Nanobody variants against a response regulator receiver domain

The target is a response regulator receiver domain-containing protein.

Target sequence: MKVAIVDDDPSVRKALARVLATEEVETSTFASGAEFLDSLTEQIPDCLMLDLQMPGMNGLDVQLALREAGFSTPVIIITANEDSSFVKRTLEAGAIACFAKPIDIRLLLETIQRTVAGNRTQRT

Starting nanobody, numbered sequentially rather than by an antibody scheme: QLQLVESGGGLVQAGGSLRLSCTASGSGFLMGWFRQGPGKEREFVAYILIRNGSTYYADSVKGRFTISRDNAKNTLYLQMNSLKSEDTAVYYCAALYNVPTVRHVWGKGTRVTVSS

All structures and binding outcomes here are computed predictions, not laboratory measurements.

Trial 1 makes Tyr56→His + Val102→Tyr in the starting nanobody. Tyr56 rests against target Ser32 and Ala34, and Val102 against target Leu40, Thr41 and Phe71. Computed binding goes down sharply, and no reliable complex emerges. Tyrosine may be too bulky for valine's niche, but either replacement could be responsible.

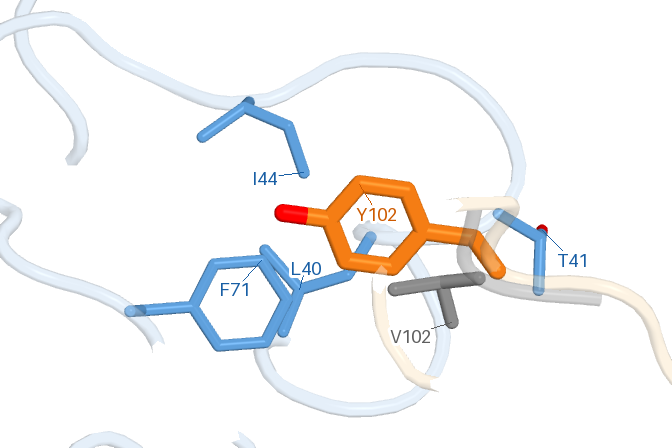
Val102→Tyr on the earlier pose, with the old side chain gray, the new one orange, and target Leu40, Thr41, Ile44 and Phe71 blue. Dashes in these pictures mark polar contacts in a single prediction; the description keeps to bonds found in a majority of the models.

Trial 2, Asn98→Arg, changes a residue that hydrogen-bonds to the backbone of target Ala69 and touches Phe71. The variant is a poorer predicted binder, with uncertain placement. Arginine can donate hydrogen bonds, but is probably too long to reproduce this one.

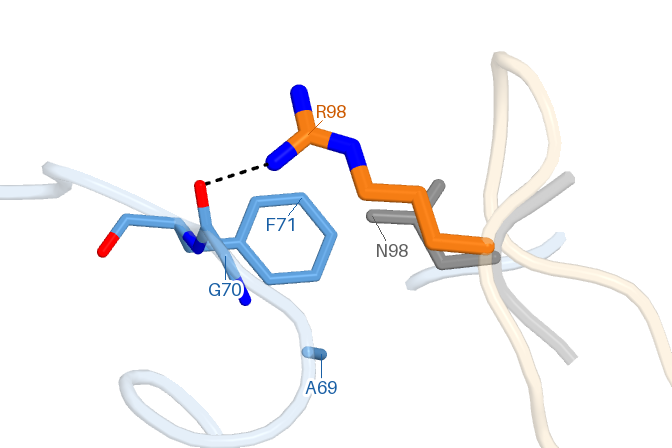
Asn98→Arg beside target Ala69, Gly70 and Phe71.

Trial 3 is Tyr47→Lys. The tyrosine lies against target Ala34 and Asp38, hydrogen-bonding to the latter. The modelled interface deteriorates badly, leaving no dependable pose. Lysine complements aspartate's charge, but its flexible chain apparently cannot stand in for a rigid ring and hydroxyl.

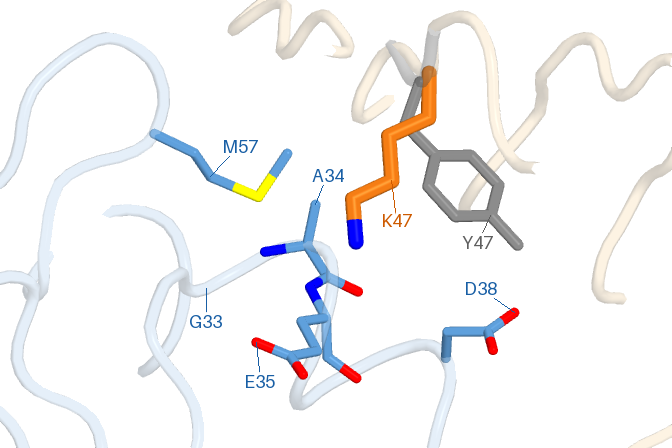
Tyr47→Lys on the earlier pose, near target Ala34, Glu35 and Asp38.

In trial 4, Phe29→Tyr adds a hydroxyl to a ring that touches target Ala69. Computed binding drops steeply, and the nanobody cannot be placed reliably. The hydroxyl may be forced into nonpolar surroundings without a partner.

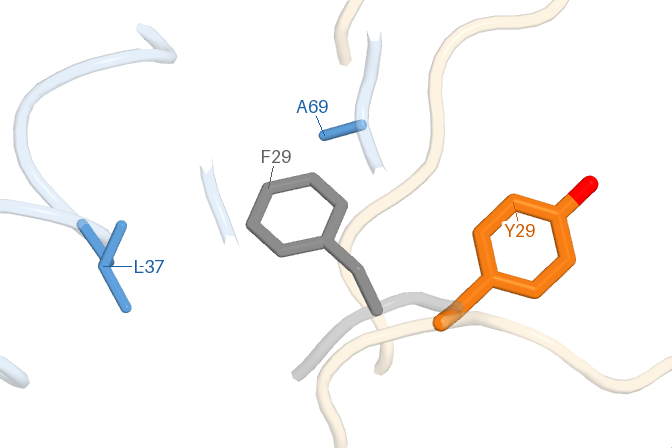
Phe29→Tyr on the earlier pose, near target Leu37 and Ala69.

Trial 5 makes Leu30→Met, where leucine contacts target Leu37. The modelled interface improves, and this becomes the running best. Met30 reaches both Leu37 and Met57 of the target. Binder Leu96 now meets target Asp38, while binder Arg51 loses its salt bridge to target Glu68. The longer, unbranched methionine probably fits this hydrophobic patch more closely.

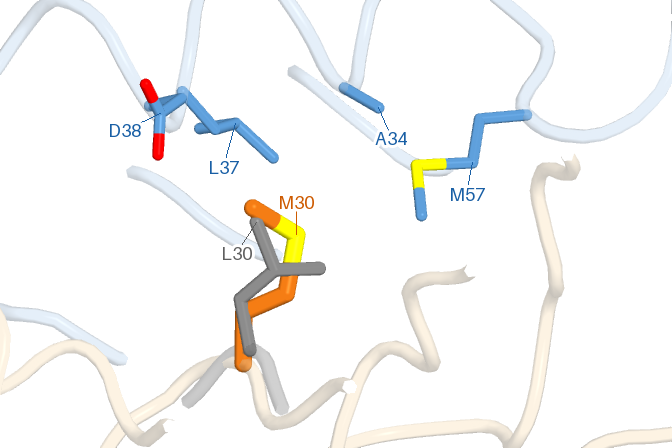
Leu30→Met among target Ala34, Leu37, Asp38 and Met57.

Trial 6 repeats Phe29→Tyr with Met30 present, again changing the ring beside target Ala69. The result is a much poorer predicted binder with no settled pose. The neighboring methionine seems to make the hydroxyl no easier to accommodate.

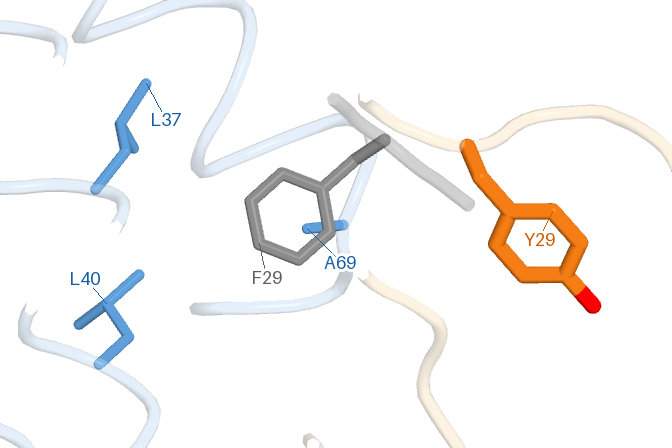
Phe29→Tyr on the earlier pose, near target Leu37, Leu40 and Ala69.

Trial 7, Arg103→Ser, shortens a side chain that only grazes target Thr41. Computed binding falls a long way, and the docking becomes uncertain. That faint contact does not explain so large a loss.

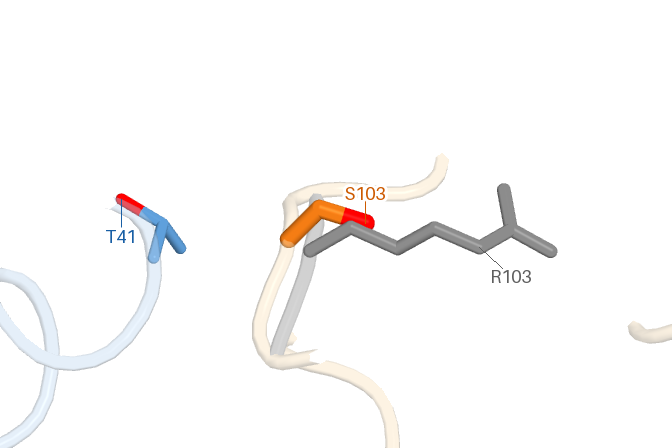
Arg103→Ser on the earlier pose, near target Thr41.

Trial 8 combines Tyr47→Thr + Ser54→Tyr. Tyr47 covers target Ala34 and hydrogen-bonds to Asp38, while Ser54 hydrogen-bonds to target Asp61. The modelled interface deteriorates severely, with no trustworthy arrangement. Threonine may be too short and tyrosine too large to keep those bonds, though their effects cannot be separated.

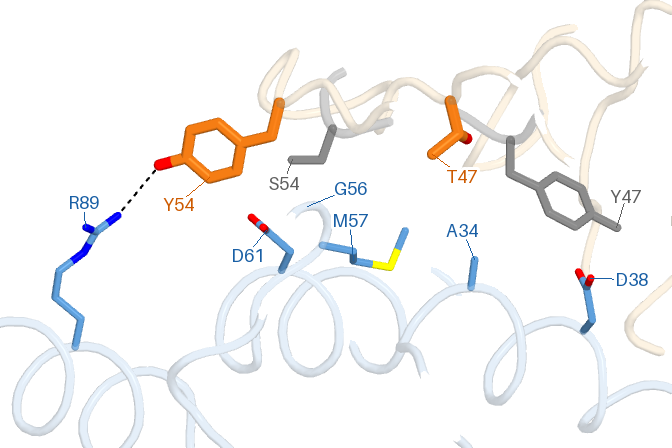
Tyr47→Thr + Ser54→Tyr with target Ala34, Asp38, Met57 and Asp61.

Trial 9 tries Asn98→Trp, replacing the amide that bonds to target Ala69's backbone beside Phe71. This is a far poorer predicted binder, and its position is unresolved. Any aromatic packing tryptophan could offer seems unable to replace a compact hydrogen-bonding group.

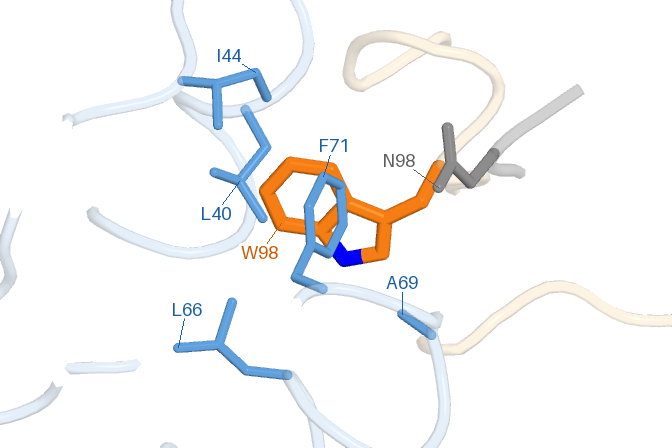
Asn98→Trp on the earlier pose, near target Leu40, Ala69 and Phe71.

Trial 10 makes Ser54→Met + Val102→Thr. The serine bonds to target Asp61, and the valine nestles among target Leu40, Thr41 and Phe71. Computed binding goes down heavily, without a reliable complex. Methionine removes a hydrogen-bond donor and threonine brings polarity to a largely nonpolar site, so either might contribute.

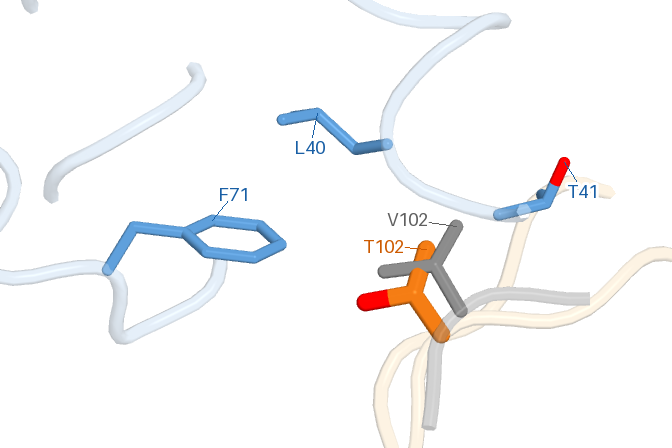
Val102→Thr beside target Leu40, Thr41 and Phe71.

In trial 11, Asn52→Ala removes an amide that hydrogen-bonds to target Asp61. Computed binding goes up, so Ala52 joins Met30 in the running best. Alanine rests against Asp61, binder Ser54 gains contact with target Met57, and binder Arg51 leaves target Leu64. A smaller residue may let the loop settle better, outweighing the lost bond.

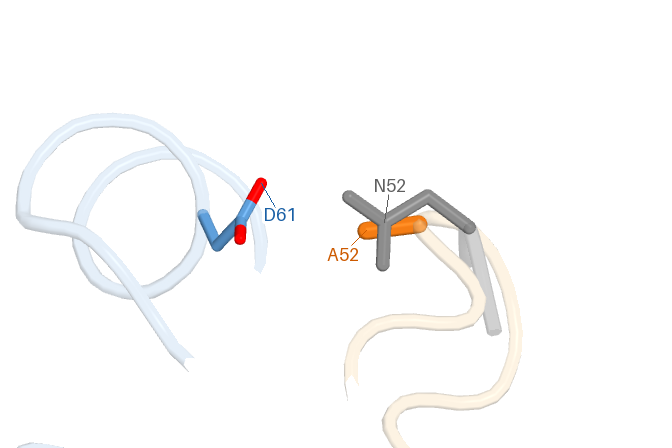
Asn52→Ala beside target Asp61.

Trial 12, Asn98→Leu, puts a nonpolar residue of similar size where asparagine bonds to target Ala69's backbone. The modelled interface deteriorates greatly, and no pose is convincing. Together with arginine and tryptophan, this suggests that the position needs both compactness and a hydrogen-bond donor.

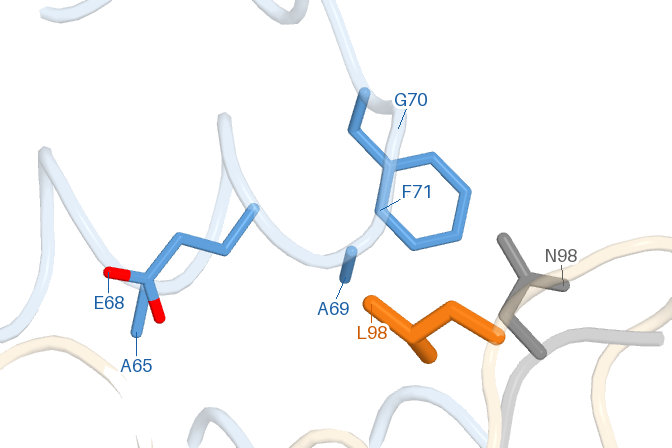
Asn98→Leu on the earlier pose, near target Ala69, Gly70 and Phe71.

Trial 13 makes Ile50→Val + Pro100→Gly, at two positions without consistent target contact. The variant is a better predicted binder, and both replacements enter the running best. Neither new residue touches the target steadily, so contacts do not explain the gain. Altered loop shape or flexibility is possible, but neither replacement can be credited alone.

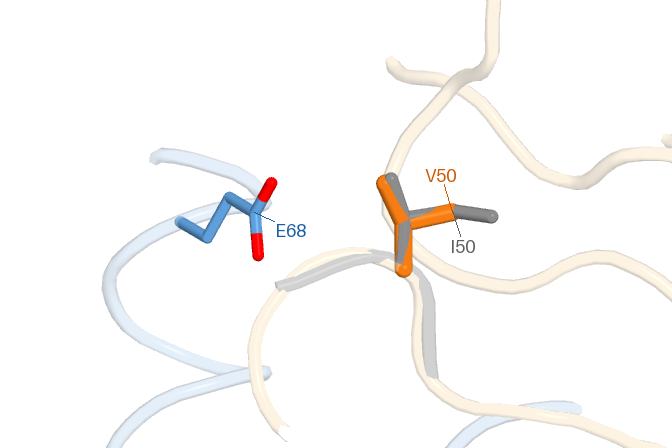
Ile50→Val with target Glu68.

Trial 14 is Ser54→Ile. The serine touches target Met57 and hydrogen-bonds to Asp61. Computed binding goes down sharply. Isoleucine merely brushes target Asp61 and Leu64, and binder Leu49 shifts from target Met57 to Leu64 and Glu68. Binder Phe29 and Tyr47 also lose packing against target Leu37 and Asp38, respectively. Serine's small size and hydroxyl probably help keep the whole interface aligned.

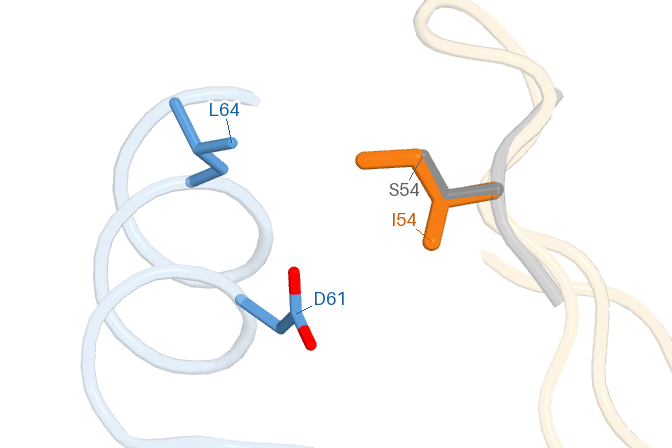
Ser54→Ile near target Asp61 and Leu64, with the old binder laid onto the new pose.

Trial 15 pairs Phe29→Met + Tyr47→Val. Phe29 by now touches target Leu37 and Ala69, while Tyr47 engages target Ala34 and Asp38. A much poorer predicted binder results, with no dependable placement. Losing either ring, or the tyrosine's hydrogen bond, could account for it.

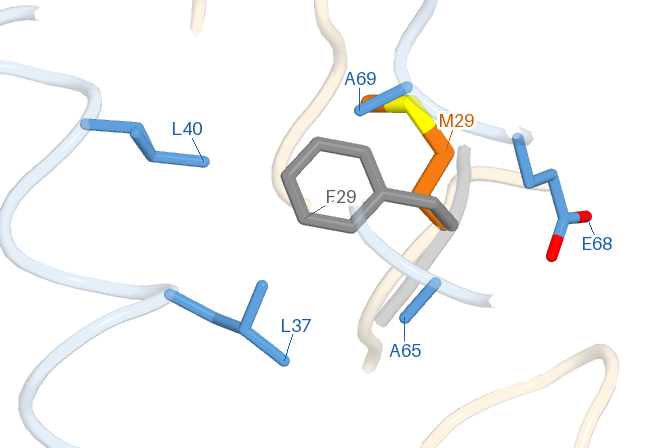
Phe29→Met on the earlier pose, near target Leu37, Leu40 and Ala69.

In trial 16, Leu96→Asn changes a side chain lying against target Asp38. The modelled interface deteriorates steeply, and the pose becomes uncertain. Although asparagine could bond to an aspartate, leucine's nonpolar packing appears to matter more here.

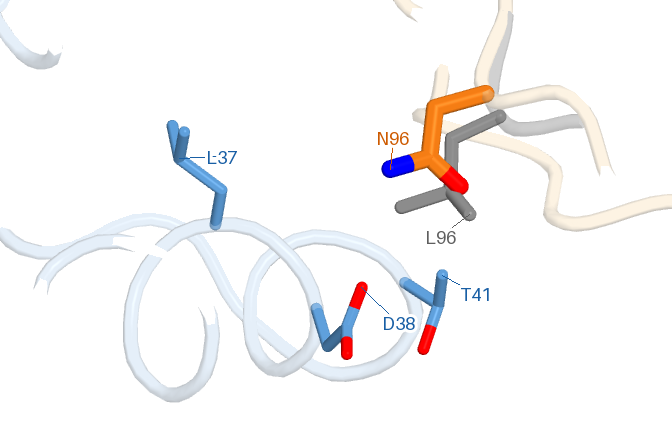
Leu96→Asn beside target Leu37, Asp38 and Thr41.

Trial 17, Met30→Leu, restores the starting residue where methionine now touches target Ala34 and Leu37. Computed binding falls far below that of the running best. Leucine contacts target Met57 instead, binder Phe29 loses target Leu37, and binder Tyr47 loses both packing and its hydrogen bond with target Asp38. New hydrogen bonds to target Glu68 and Asp61 do not compensate. As in trial 5, the unbranched chain seems to seat the nanobody better.

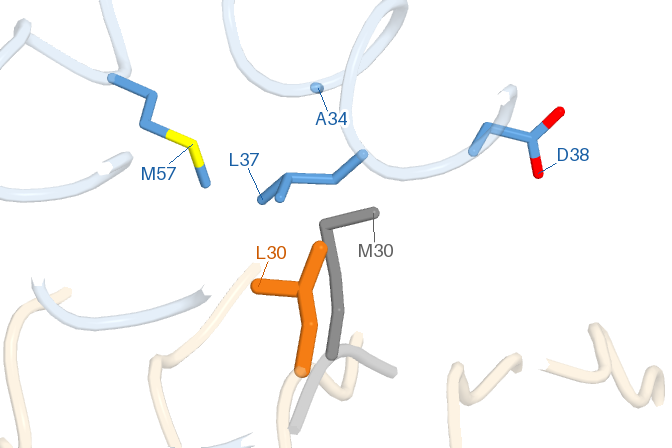
Met30→Leu among target Ala34, Leu37, Asp38 and Met57.

Trial 18 makes Tyr47→Gln, exchanging the ring that covers target Ala34 and Asp38 and bonds to the latter. The variant is a poorer predicted binder. Glutamine keeps the Ala34 contact and the hydrogen bond, but no longer packs against Asp38, and binder Leu96 and His104 change packing partners. The retained bond may explain why the loss is milder than with lysine, while the ring seems to add useful surface.

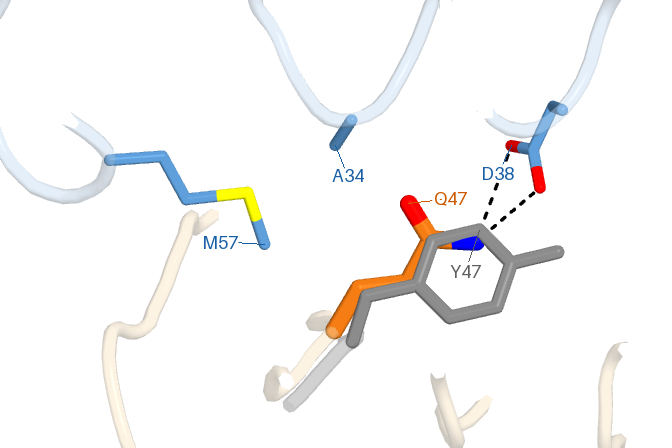
Tyr47→Gln beside target Ala34, Asp38 and Met57.

Trial 19 is Tyr56→Leu, where tyrosine spans target Ser32, Ala34 and Met57. The modelled interface deteriorates severely. Leucine only skims those residues, and binder Tyr47 loses its packing against target Asp38. A broad, flat ring probably bridges this surface in a way that a shorter, branched chain cannot.

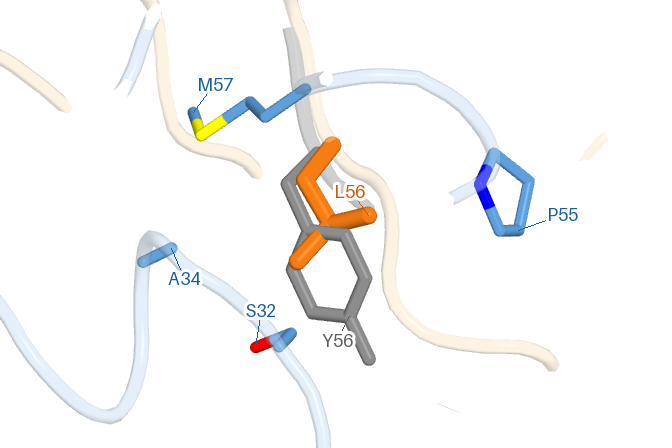
Tyr56→Leu beside target Ser32, Ala34, Pro55 and Met57.

The best design overall comes from trial 13 and carries Leu30→Met + Ile50→Val + Asn52→Ala + Pro100→Gly. It is a far better predicted binder than the start, and its interface is modelled with confidence.

Final sequence: QLQLVESGGGLVQAGGSLRLSCTASGSGFMMGWFRQGPGKEREFVAYILVRAGSTYYADSVKGRFTISRDNAKNTLYLQMNSLKSEDTAVYYCAALYNVGTVRHVWGKGTRVTVSS

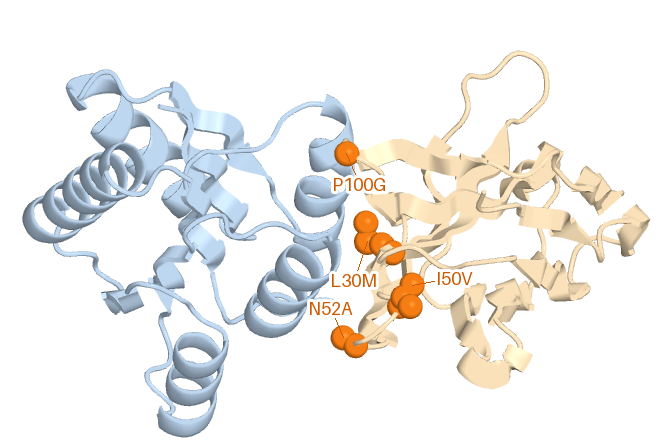
The final complex, with the target pale blue, the binder pale orange and side chains that differ from the start as orange spheres.

Against this target, the predictions favor closely fitted nonpolar side chains: binder Phe29 against target Leu37 and Ala69, Met30 against target Ala34 and Leu37, and Leu96 alongside target Asp38. Binder Leu49 on target Met57 and Ala65, and Val102 on target Leu40, Thr41 and Phe71, extend this packing, though neither is varied alone. Tyrosine is favored at binder positions 47 and 56, on the surface around target Ala34.

The favored polar contacts are hydrogen bonds from binder Tyr47 and His104 to target Asp38, from a small Ser54 to target Asp61, and from a compact Asn98 to the backbone of target Ala69. Elsewhere in the binder, the predictions prefer alanine at 52, arginine at 103, and Val50 with Gly100 as a pair. They disfavor a ring hydroxyl at 29, leucine at 30, a polar amide at 96, larger or nonpolar residues at 54 and 98, and loss of the ring at 47 or 56.